The target is TsaB, the type 1 dimerization subunit of the tRNA (adenosine(37)-N6)-threonylcarbamoyltransferase complex, from a Clostridiaceae bacterium.

Target sequence: MLILTIDTSCSQMGVSLNEDNIILAEETINNKKTHSVKLMPAVDNVLTASNKVIDDVDLFAVVNGPGSFTGLRIGVSTAKAFAYTLDKPVIGVNTLDYLARSAANYKGLICPIIDARNDFVFFSLYRGNERIYDYKVDKVEWLFSLLEDFDEEVMFTGDGVLVHRETLKLKLGEKYKENAYPLLLGKPSFIADIAREKYESGQVDSDIEVYYMRKSQAERMKEEKAGKACK

Starting nanobody, numbered sequentially along the chain: QVQLQESGGGLVQAGGSLRLSCAASGNTDGIDFMGWYRQAPGKEREFVAGILGGITMYADSVKGRFTISRDNAKNTVYLQMNSLKPEDTAVYYCAALKFEEGKYYWGQGTQVTVSS

Predicted structure:
């Protein structure tokens, strides 16, 4: 089964072409250009490098959130355009699930963490491939209070590490562990791993949407007032 | 707003050829996908051909007979239709998609009639 994957959830853009647990080609780009400029050349490159054409793809998979709303919309729109045009299945993959998969061999607690601005983060908790906490958006300080319930090392991954590394080290001390830097922003082939599992279990979406996680009402109002006060 | 204007439809005998054009105007920055759909009387609108970046896609019913191409400088997509069959008779609609908006834009359609 040939799977094309798309990740536009953060500043890094990722595309992969995977067949039967083999990476045929994979491309990640982290530059200052928009995803709309980068994405289609990357799709063409992975197909060409693999000696495949778009008609050969059996399953389209895309990260649908949480993450950058405008970035996610580009990825979701692209995957839907291919899937609907070619009459092929499309599967949405949660960004936190995808990031955690890269650390699934870690024996301790795994915490994918995505920057949601203003010291808010999207996060969850995993052991191996199992999610053990609901997807959450909250202040990073709230995450520290949650982690007090766990007396173990915590492996962090995701772009939230780039923003919060020093605070995480300070608060967690010896408990703080960090994923290898090549995996922090995601490796697109892990999308294929999750999407294949969903497909084989019959969890195929008929209509995928950007998964949007909202901050609390009070906190959104506080941010709006702060923005207006900055003349 | 994107406006799409189709042209090149008409009446042709079976085995003949037509070339459709669709020009996009208005706010055309960021158009990613362009393509053609068709609707025969009493049927649902169906995909015919599309182009996304450098990747072309075709419905099985038209593969080998139709060719899509795009001139990005003119924001125009073309559909070369060869070896036309009576079952190709339909209103052909141009479509455009901006990924950032997640929104399709549609033309008014152009009639293609293939006589036996």
């Amino acid at each position: 089964m040939l799977i094309l994957t798309i990740d536009t959830s953060c500043s890094q853009m990722g595309v992969s072409l995977n067949e039967d647990n083999i990476i045929l080609a994979e491309e990640t780009i982290n530059n200052k250009k928009t995803h709309s400029v980068k994405l289609m050349p990357a799709v063409d490159n992975v197909l060409t490098a693999s000696n495949k054409v778009i008609d050969d793809v059996d399953l389209f998979a895309v990260v649908n959130g949480p993450g950058s709303f405008t970035g996610l919309r580009i990825g979701v729109s692209t995957a839907k355009a291919f899937a609907y045009t070619l009459d092929k299945p499309v599967i949405g993959v949660n960004t936190l699930d995808y990031l955690a998969r890269s650390a699934a061999n870690y024996k301790g607690l795994i915490c994918p963490i995505i920057d949601a601005r203003n010291d808010f983060v999207f996060f969850s908790l995993y052991r191996g491939n199992e999610r053990i906490y609901d997807y959450k958006v909250d202040k990073v300080e709230w995450l520290f209070s949650l982690l007090e319930d766990f007396d173990e090392e915590v492996m962090f991954t995701g772009d939230g590490v780039l923003v919060h590394r020093e605070t995480l080290k300070l608060k967690l001390g010896e408990k703080y562990k960090e994923n290898a830097y090549p995996l922090l922003l995601g490796k697109p082939s892990f999308i294929a791993d999750i999407a294949r599992e969903k497909y084989e279990s019959g969890q195929v979406d008929s209509d995928i949407e950007v998964y949007y996680m909202r901050k609390s009402q009070a906190e959104r109002m506080k941010e709006e007032k702060a923005g207006k006060a900055c003349k | 707003q994107v406006q799409l204007q189709e042209s090149g439809g008409g009446l042709v005998q079976a085995g003949g050829s037509l070339r459709l054009s669709c020009a996009a105007s208005g706010n055309t920055d960021g158009i990613d996908f362009m393509g053609w759909y068709r609707q025969a009387p009493g049927k649902e609108r169906e995909f015919v051909a599309g182009i996304l970046g450098g990747i072309t896609m075709y419905a099985d019913s038209v593969k080998g007979r139709f060719t899509i191409s795009r001139d990005n400088a003119k924001n125009t997509v073309y559909l070369q239709m060869n070896s036309l069959k009576p079952e190709d008779t339909a209103v052909y609609y141009c479509a455009a998609l901006k990924f950032e908006e997640g929104k399709y834009y549609w033309g008014q359609g152009t009639q293609v009639t293939v006589s036996s």

All structures and binding outcomes described here are computed, and none comes from a laboratory measurement.

Met57→Leu, in the nanobody's CDR2, is predicted to be neutral. Methionine lies against the target's Phe82, Thr85 and Leu86. The shorter, branched leucine keeps only Leu86, while the binder's Leu52 picks up target Ala81. One hydrophobic arrangement seems to serve about as well as the other, and the starting design remains the baseline.

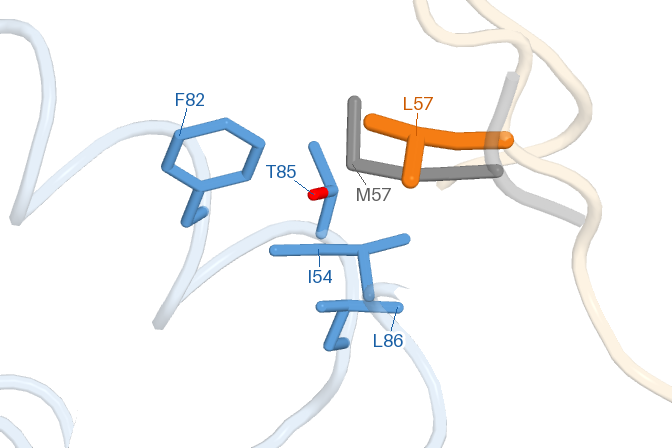
Met57→Leu beside target Ile54, Phe82, Thr85 and Leu86, with the old side chain in gray, the new one in orange and target residues in blue. In every panel, a dashed line is a polar contact in that particular model; the text follows the consensus of the predictions, so the two can differ.

With Leu97→Asp and Lys98→Phe together in CDR3, predicted binding is weaker. Leucine only grazes target Ser77 and Ala81, and neither new residue makes a steady contact. The binder's Ile55 gains target Val43, but its Phe99 loses both the packing against target Met40 and a backbone hydrogen bond to Ser77. The pair may shift the loop that presents Phe99, and it is discarded.

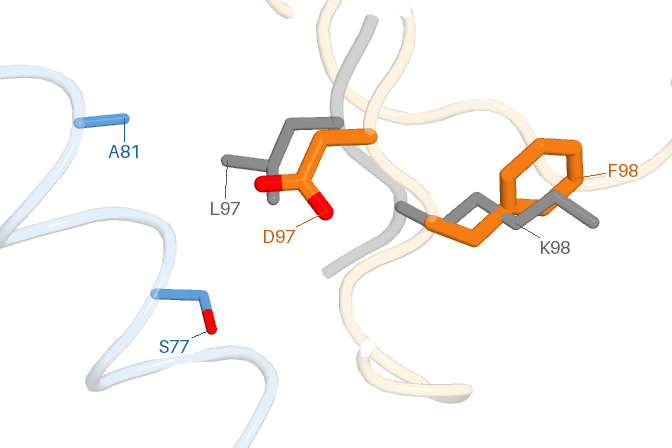
Leu97→Asp and Lys98→Phe, shown with target Ser77 and Ala81.

The CDR2 replacement Gly54→Arg is predicted to be beneficial. Glycine has no steady contact, whereas arginine just reaches the target's Asp44. Attraction between opposite charges is a plausible explanation, although the contact is too slight to call a salt bridge. Arg54 enters the baseline.

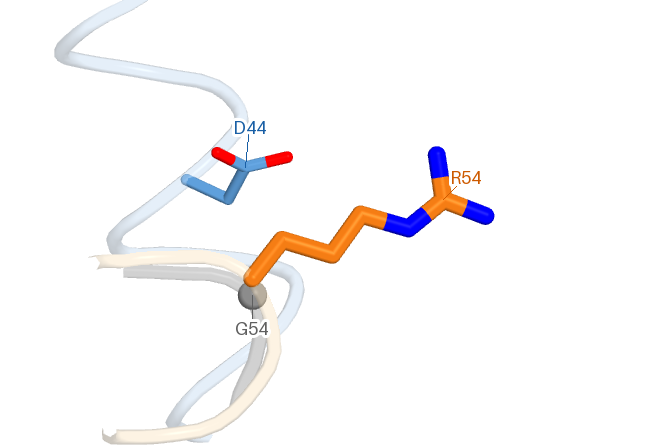
Gly54→Arg, shown with target Asp44.

Combining Leu52→Phe in CDR2 with Glu101→Ser in CDR3 makes predicted binding weaker. The aromatic ring keeps leucine's contacts with target Met40 and Phe82 and adds Ala81, but the binder's Ile55 loses its hold on Phe82. Serine, like the glutamate before it, merely brushes target Arg73. The ring may gain its place at a neighbor's expense, though this variant cannot separate the two replacements. Neither is kept.

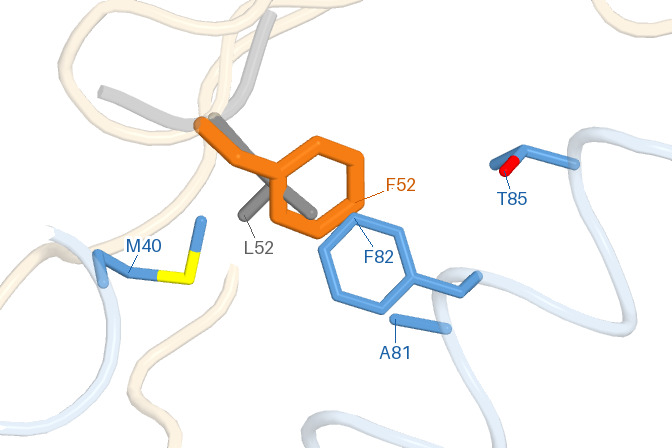
Leu52→Phe among target Met40, Ala81, Phe82 and Thr85.

Met57→Leu, now tried with Arg54 present, again leaves predicted binding about the same. In this baseline methionine touches target Phe82 and Leu86, and leucine exchanges Phe82 for target Ile54. Trading one nonpolar partner for another offers no evident advantage, so Met57 stays.

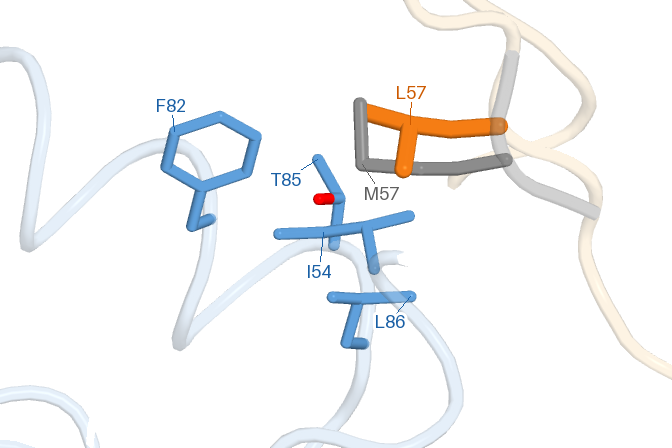
Met57→Leu near target Ile54, Phe82, Thr85 and Leu86.

The pairing of Ile55→Val in CDR2 with Glu101→Arg is predicted to be strongly deleterious. Isoleucine rests on target Ile54 and Phe82, while the smaller valine touches Ile54 and Met40 but loses Phe82. Arg101 is only in marginal contact with target Arg73, yet it brings like charges together. In CDR3, Phe99 also loses target Met40 and Glu100 loses target Ile74. Poorer packing, repulsion or both could be responsible, and the baseline is unchanged.

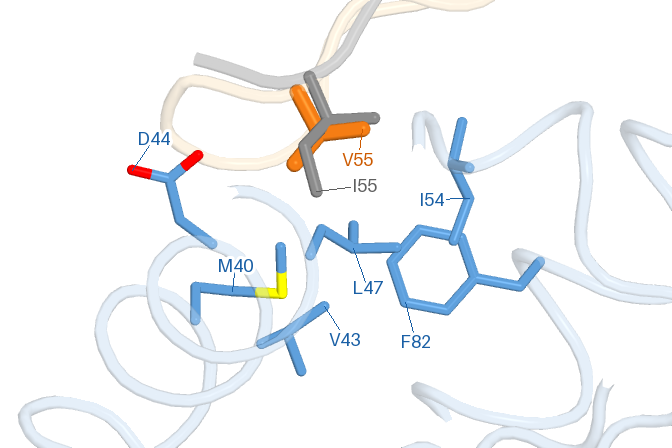
Ile55→Val, with target Met40, Val43, Asp44, Leu47, Ile54 and Phe82.

When Leu52→Phe is made alone, predicted binding is weaker. The ring adds target Ala81 and Thr85 to Met40 and Phe82. Its neighbors rearrange: the binder's Met57 gains target Ile54, and Ile55 gains target Asp44 but again loses Phe82. Broader contact by one residue is evidently not enough, perhaps because the ring crowds this particular set of neighbors. Leu52 is retained.

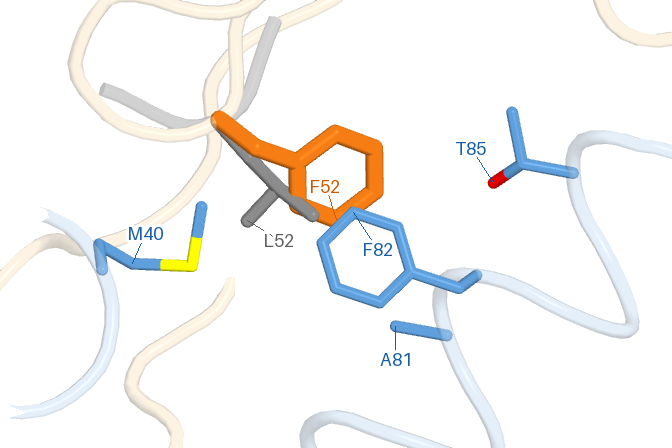
Leu52→Phe beside target Met40, Ala81, Phe82 and Thr85.

A variant carrying Phe99→Val and Glu101→Ser in CDR3 has stronger predicted binding. Valine gives up phenylalanine's contacts with target Met40 and Thr78, but keeps Ile74, Ser77 and the backbone hydrogen bond to Ser77. Position 101 still only skims target Arg73. Meanwhile, the binder's Glu100 now packs against target Ser36 and hydrogen-bonds to it. Smaller side chains may let the loop settle differently, but the gain cannot be assigned to either replacement. Both join the baseline.

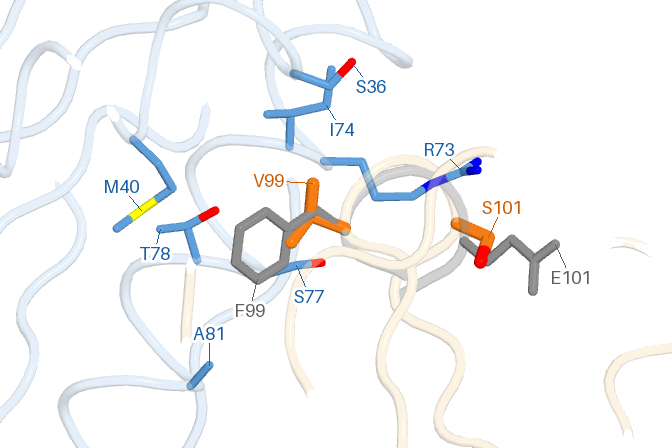
Phe99→Val and Glu101→Ser, with target Ser36, Met40, Arg73, Ile74, Ser77 and Thr78.

Glu100→Asp together with Ser101→Thr is predicted to be neutral. Glutamate hydrogen-bonds to target Ser36, packs against Ser36 and Ile74, and forms a backbone hydrogen bond to Arg73. The shorter aspartate has only glancing contact with Arg73 and Ile74, and threonine stays as peripheral as serine. The contacts do not explain why so much can be lost without a clear cost. The baseline keeps Glu100 and Ser101.

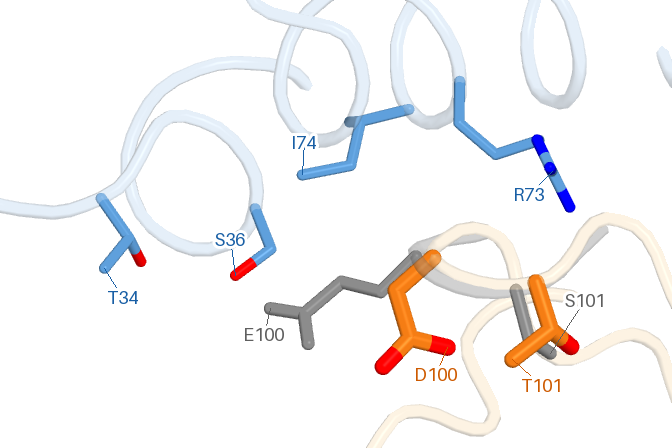
Glu100→Asp and Ser101→Thr near target Thr34, Ser36, Arg73 and Ile74.

Made together, Leu52→Phe and Met57→Leu are predicted to be beneficial. Phe52 extends from target Met40 and Phe82 to Thr78 and Ala81, and Leu57 adds target Ile54 while holding Phe82 and Leu86. This time the binder's Ile55 keeps its contact with Phe82.

Earlier, the first of these replacements was deleterious alone and the second neutral. Leucine may leave the ring more room than methionine does. However, the baseline has also changed in CDR3, and Phe52 now touches target Thr78, which the former Phe99 covered, so Val99 may have opened the space. Both replacements are carried forward.

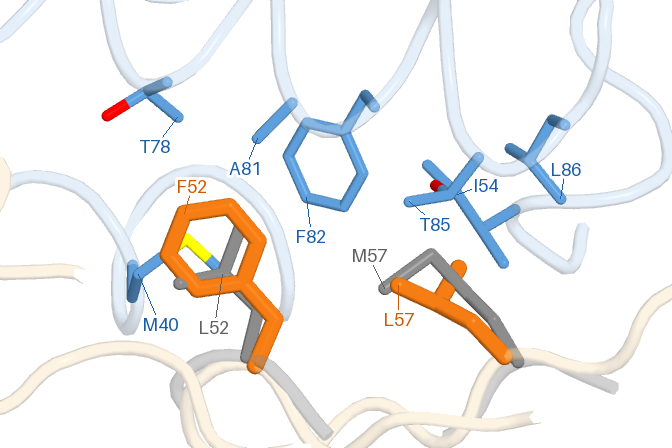
Leu52→Phe and Met57→Leu against target Met40, Ile54, Thr78, Ala81, Phe82, Thr85 and Leu86.

Predicted binding is much weaker with Gly102→Thr in CDR3. Both residues make only faint contact with target Arg73 and Ser77, but the binder's Val99 loses its packing against target Ile74. Glycine can adopt backbone angles that are difficult for a branched residue, so it may be needed to shape the loop or to fit a tight space. It stays in the baseline.

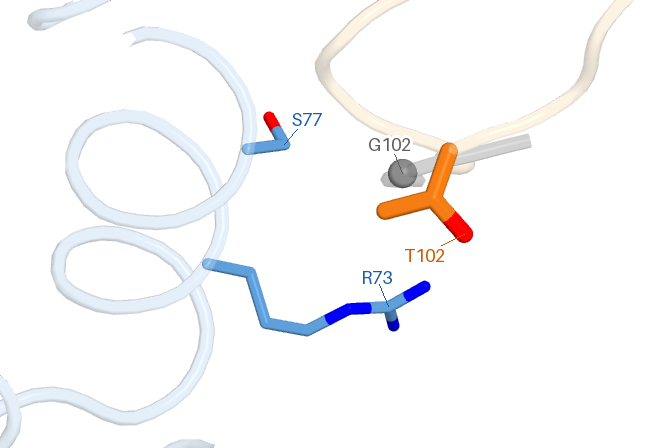
Gly102→Thr beside target Arg73 and Ser77.

The variant with Leu57→Met and Glu100→His also has much weaker predicted binding. Methionine keeps target Phe82 and Leu86 but trades target Ile54 for Thr85. Histidine preserves the backbone hydrogen bond to target Arg73 and loses glutamate's contacts with Ser36 and Ile74. Since the aspartate variant tolerated similar losses, the missing negative charge near Arg73 may matter more, or methionine may fit poorly alongside Phe52. The pair is set aside.

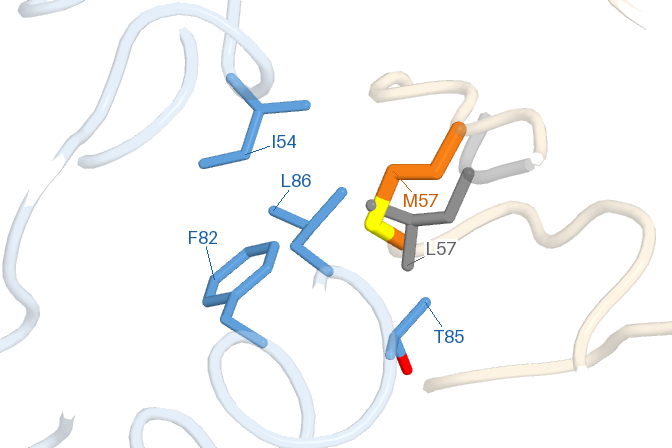
Leu57→Met with target Ile54, Phe82, Thr85 and Leu86.

Arg54→Tyr combined with Gly102→Leu is predicted to be highly deleterious. In the baseline, arginine lightly touches target Asp44, and glycine lies close to target Arg73 and Ser77. The variant cannot be placed on the target reliably, so there are no new contacts to interpret. Losing the charge and adding bulk at position 102 are both possible causes, and neither replacement is adopted.

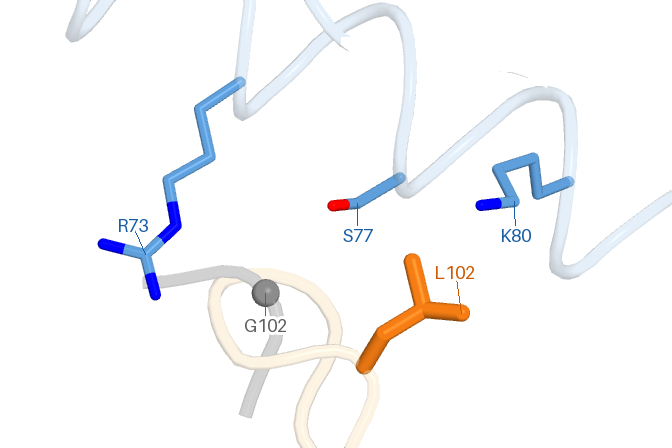
Gly102→Leu, shown with target Arg73, Ser77 and Lys80.

For Leu57→Met paired with Tyr104→Arg in CDR3, predicted binding is far weaker. Methionine again exchanges target Ile54 for Thr85. Tyrosine has a slight contact with target Ala81, and arginine has no steady partner. Both variants that restore Met57 beside Phe52 fare badly, which suggests that leucine suits this setting better, but each carries another replacement that could account for the loss. The baseline stands.

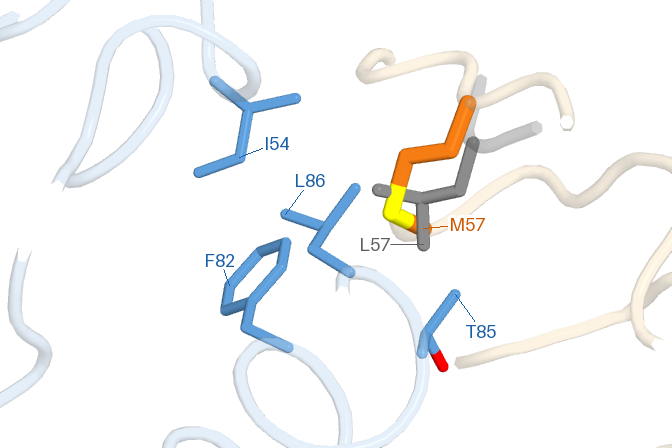
Leu57→Met near target Ile54, Phe82, Thr85 and Leu86.

Ile55→Pro on its own is predicted to be severely deleterious. Isoleucine bridges target Met40, Ile54 and Phe82, and with proline no dependable binding arrangement emerges. Proline has less reach, lacks a backbone amide hydrogen and restricts the chain, so it may both strip away packing and distort CDR2. Ile55 is kept.

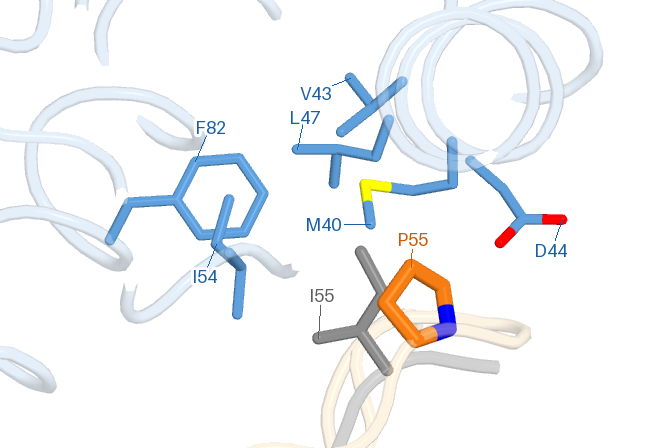
Ile55→Pro, with target Met40, Val43, Asp44, Leu47, Ile54 and Phe82.

Val99→Lys makes predicted binding much weaker. Valine sits against target Ile74 and Ser77. Lysine keeps Ile74, packs against target Ser36, and forms hydrogen bonds to the backbone of Ser36 and, through its own backbone, to Ser77. The binder's Leu97 gains Ser77, while Glu100 loses its packing on Ser36. The new bonds probably cannot repay the cost of drawing a charged group out of water into a partly nonpolar site. Val99 remains.

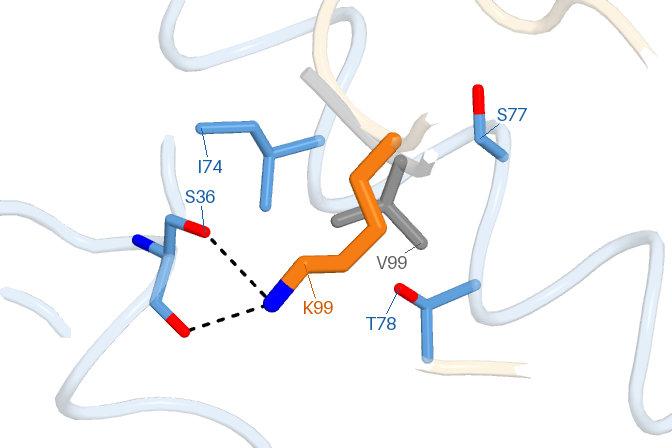
Val99→Lys among target Ser36, Ile74, Ser77 and Thr78.

The best design overall carries Leu52→Phe, Gly54→Arg, Met57→Leu, Phe99→Val and Glu101→Ser. Its predicted binding is much stronger than that of the starting nanobody, and its interface is modelled with confidence.

Final sequence: QVQLQESGGGLVQAGGSLRLSCAASGNTDGIDFMGWYRQAPGKEREFVAGIFGRITLYADSVKGRFTISRDNAKNTVYLQMNSLKPEDTAVYYCAALKVESGKYYWGQGTQVTVSS

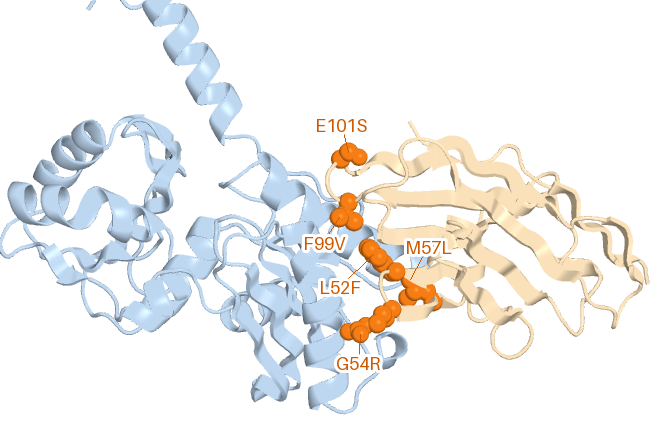
The whole final complex, with the target in pale blue, the binder in pale orange and the side chains that differ from the start as orange spheres.

On this helical face of TsaB, the predictions favor a hydrophobic CDR2 cluster whose members fit one another. The binder's Phe52 covers target Met40, Thr78, Ala81 and Phe82, Ile55 spans target Met40, Ile54 and Phe82, and Leu57 meets target Ile54, Phe82 and Leu86. The ring at position 52 is favored only in a design that also has Leu57, Val99 and Ser101. Arginine is preferred to glycine at binder position 54, near target Asp44. Two framework contacts, never varied, complete the site: Phe47 against target Thr85, and Lys63 in a salt bridge with target Asp55.

In CDR3, the predictions favor a compact nonpolar residue at position 99 against target Ile74 and Ser77, an acidic residue at 100 near target Arg73, a small polar residue at 101 and glycine at 102. They argue against proline at binder position 55, lysine at 99 and added bulk at 102. More tentatively, because these were tried only in pairs, they disfavor valine at 55, arginine at 101, histidine at 100, methionine at 57 alongside Phe52, and the replacements tried at 97, 98 and 104. Throughout, how well a side chain fits with its neighbors is a better guide to predicted binding than how much of the target it touches.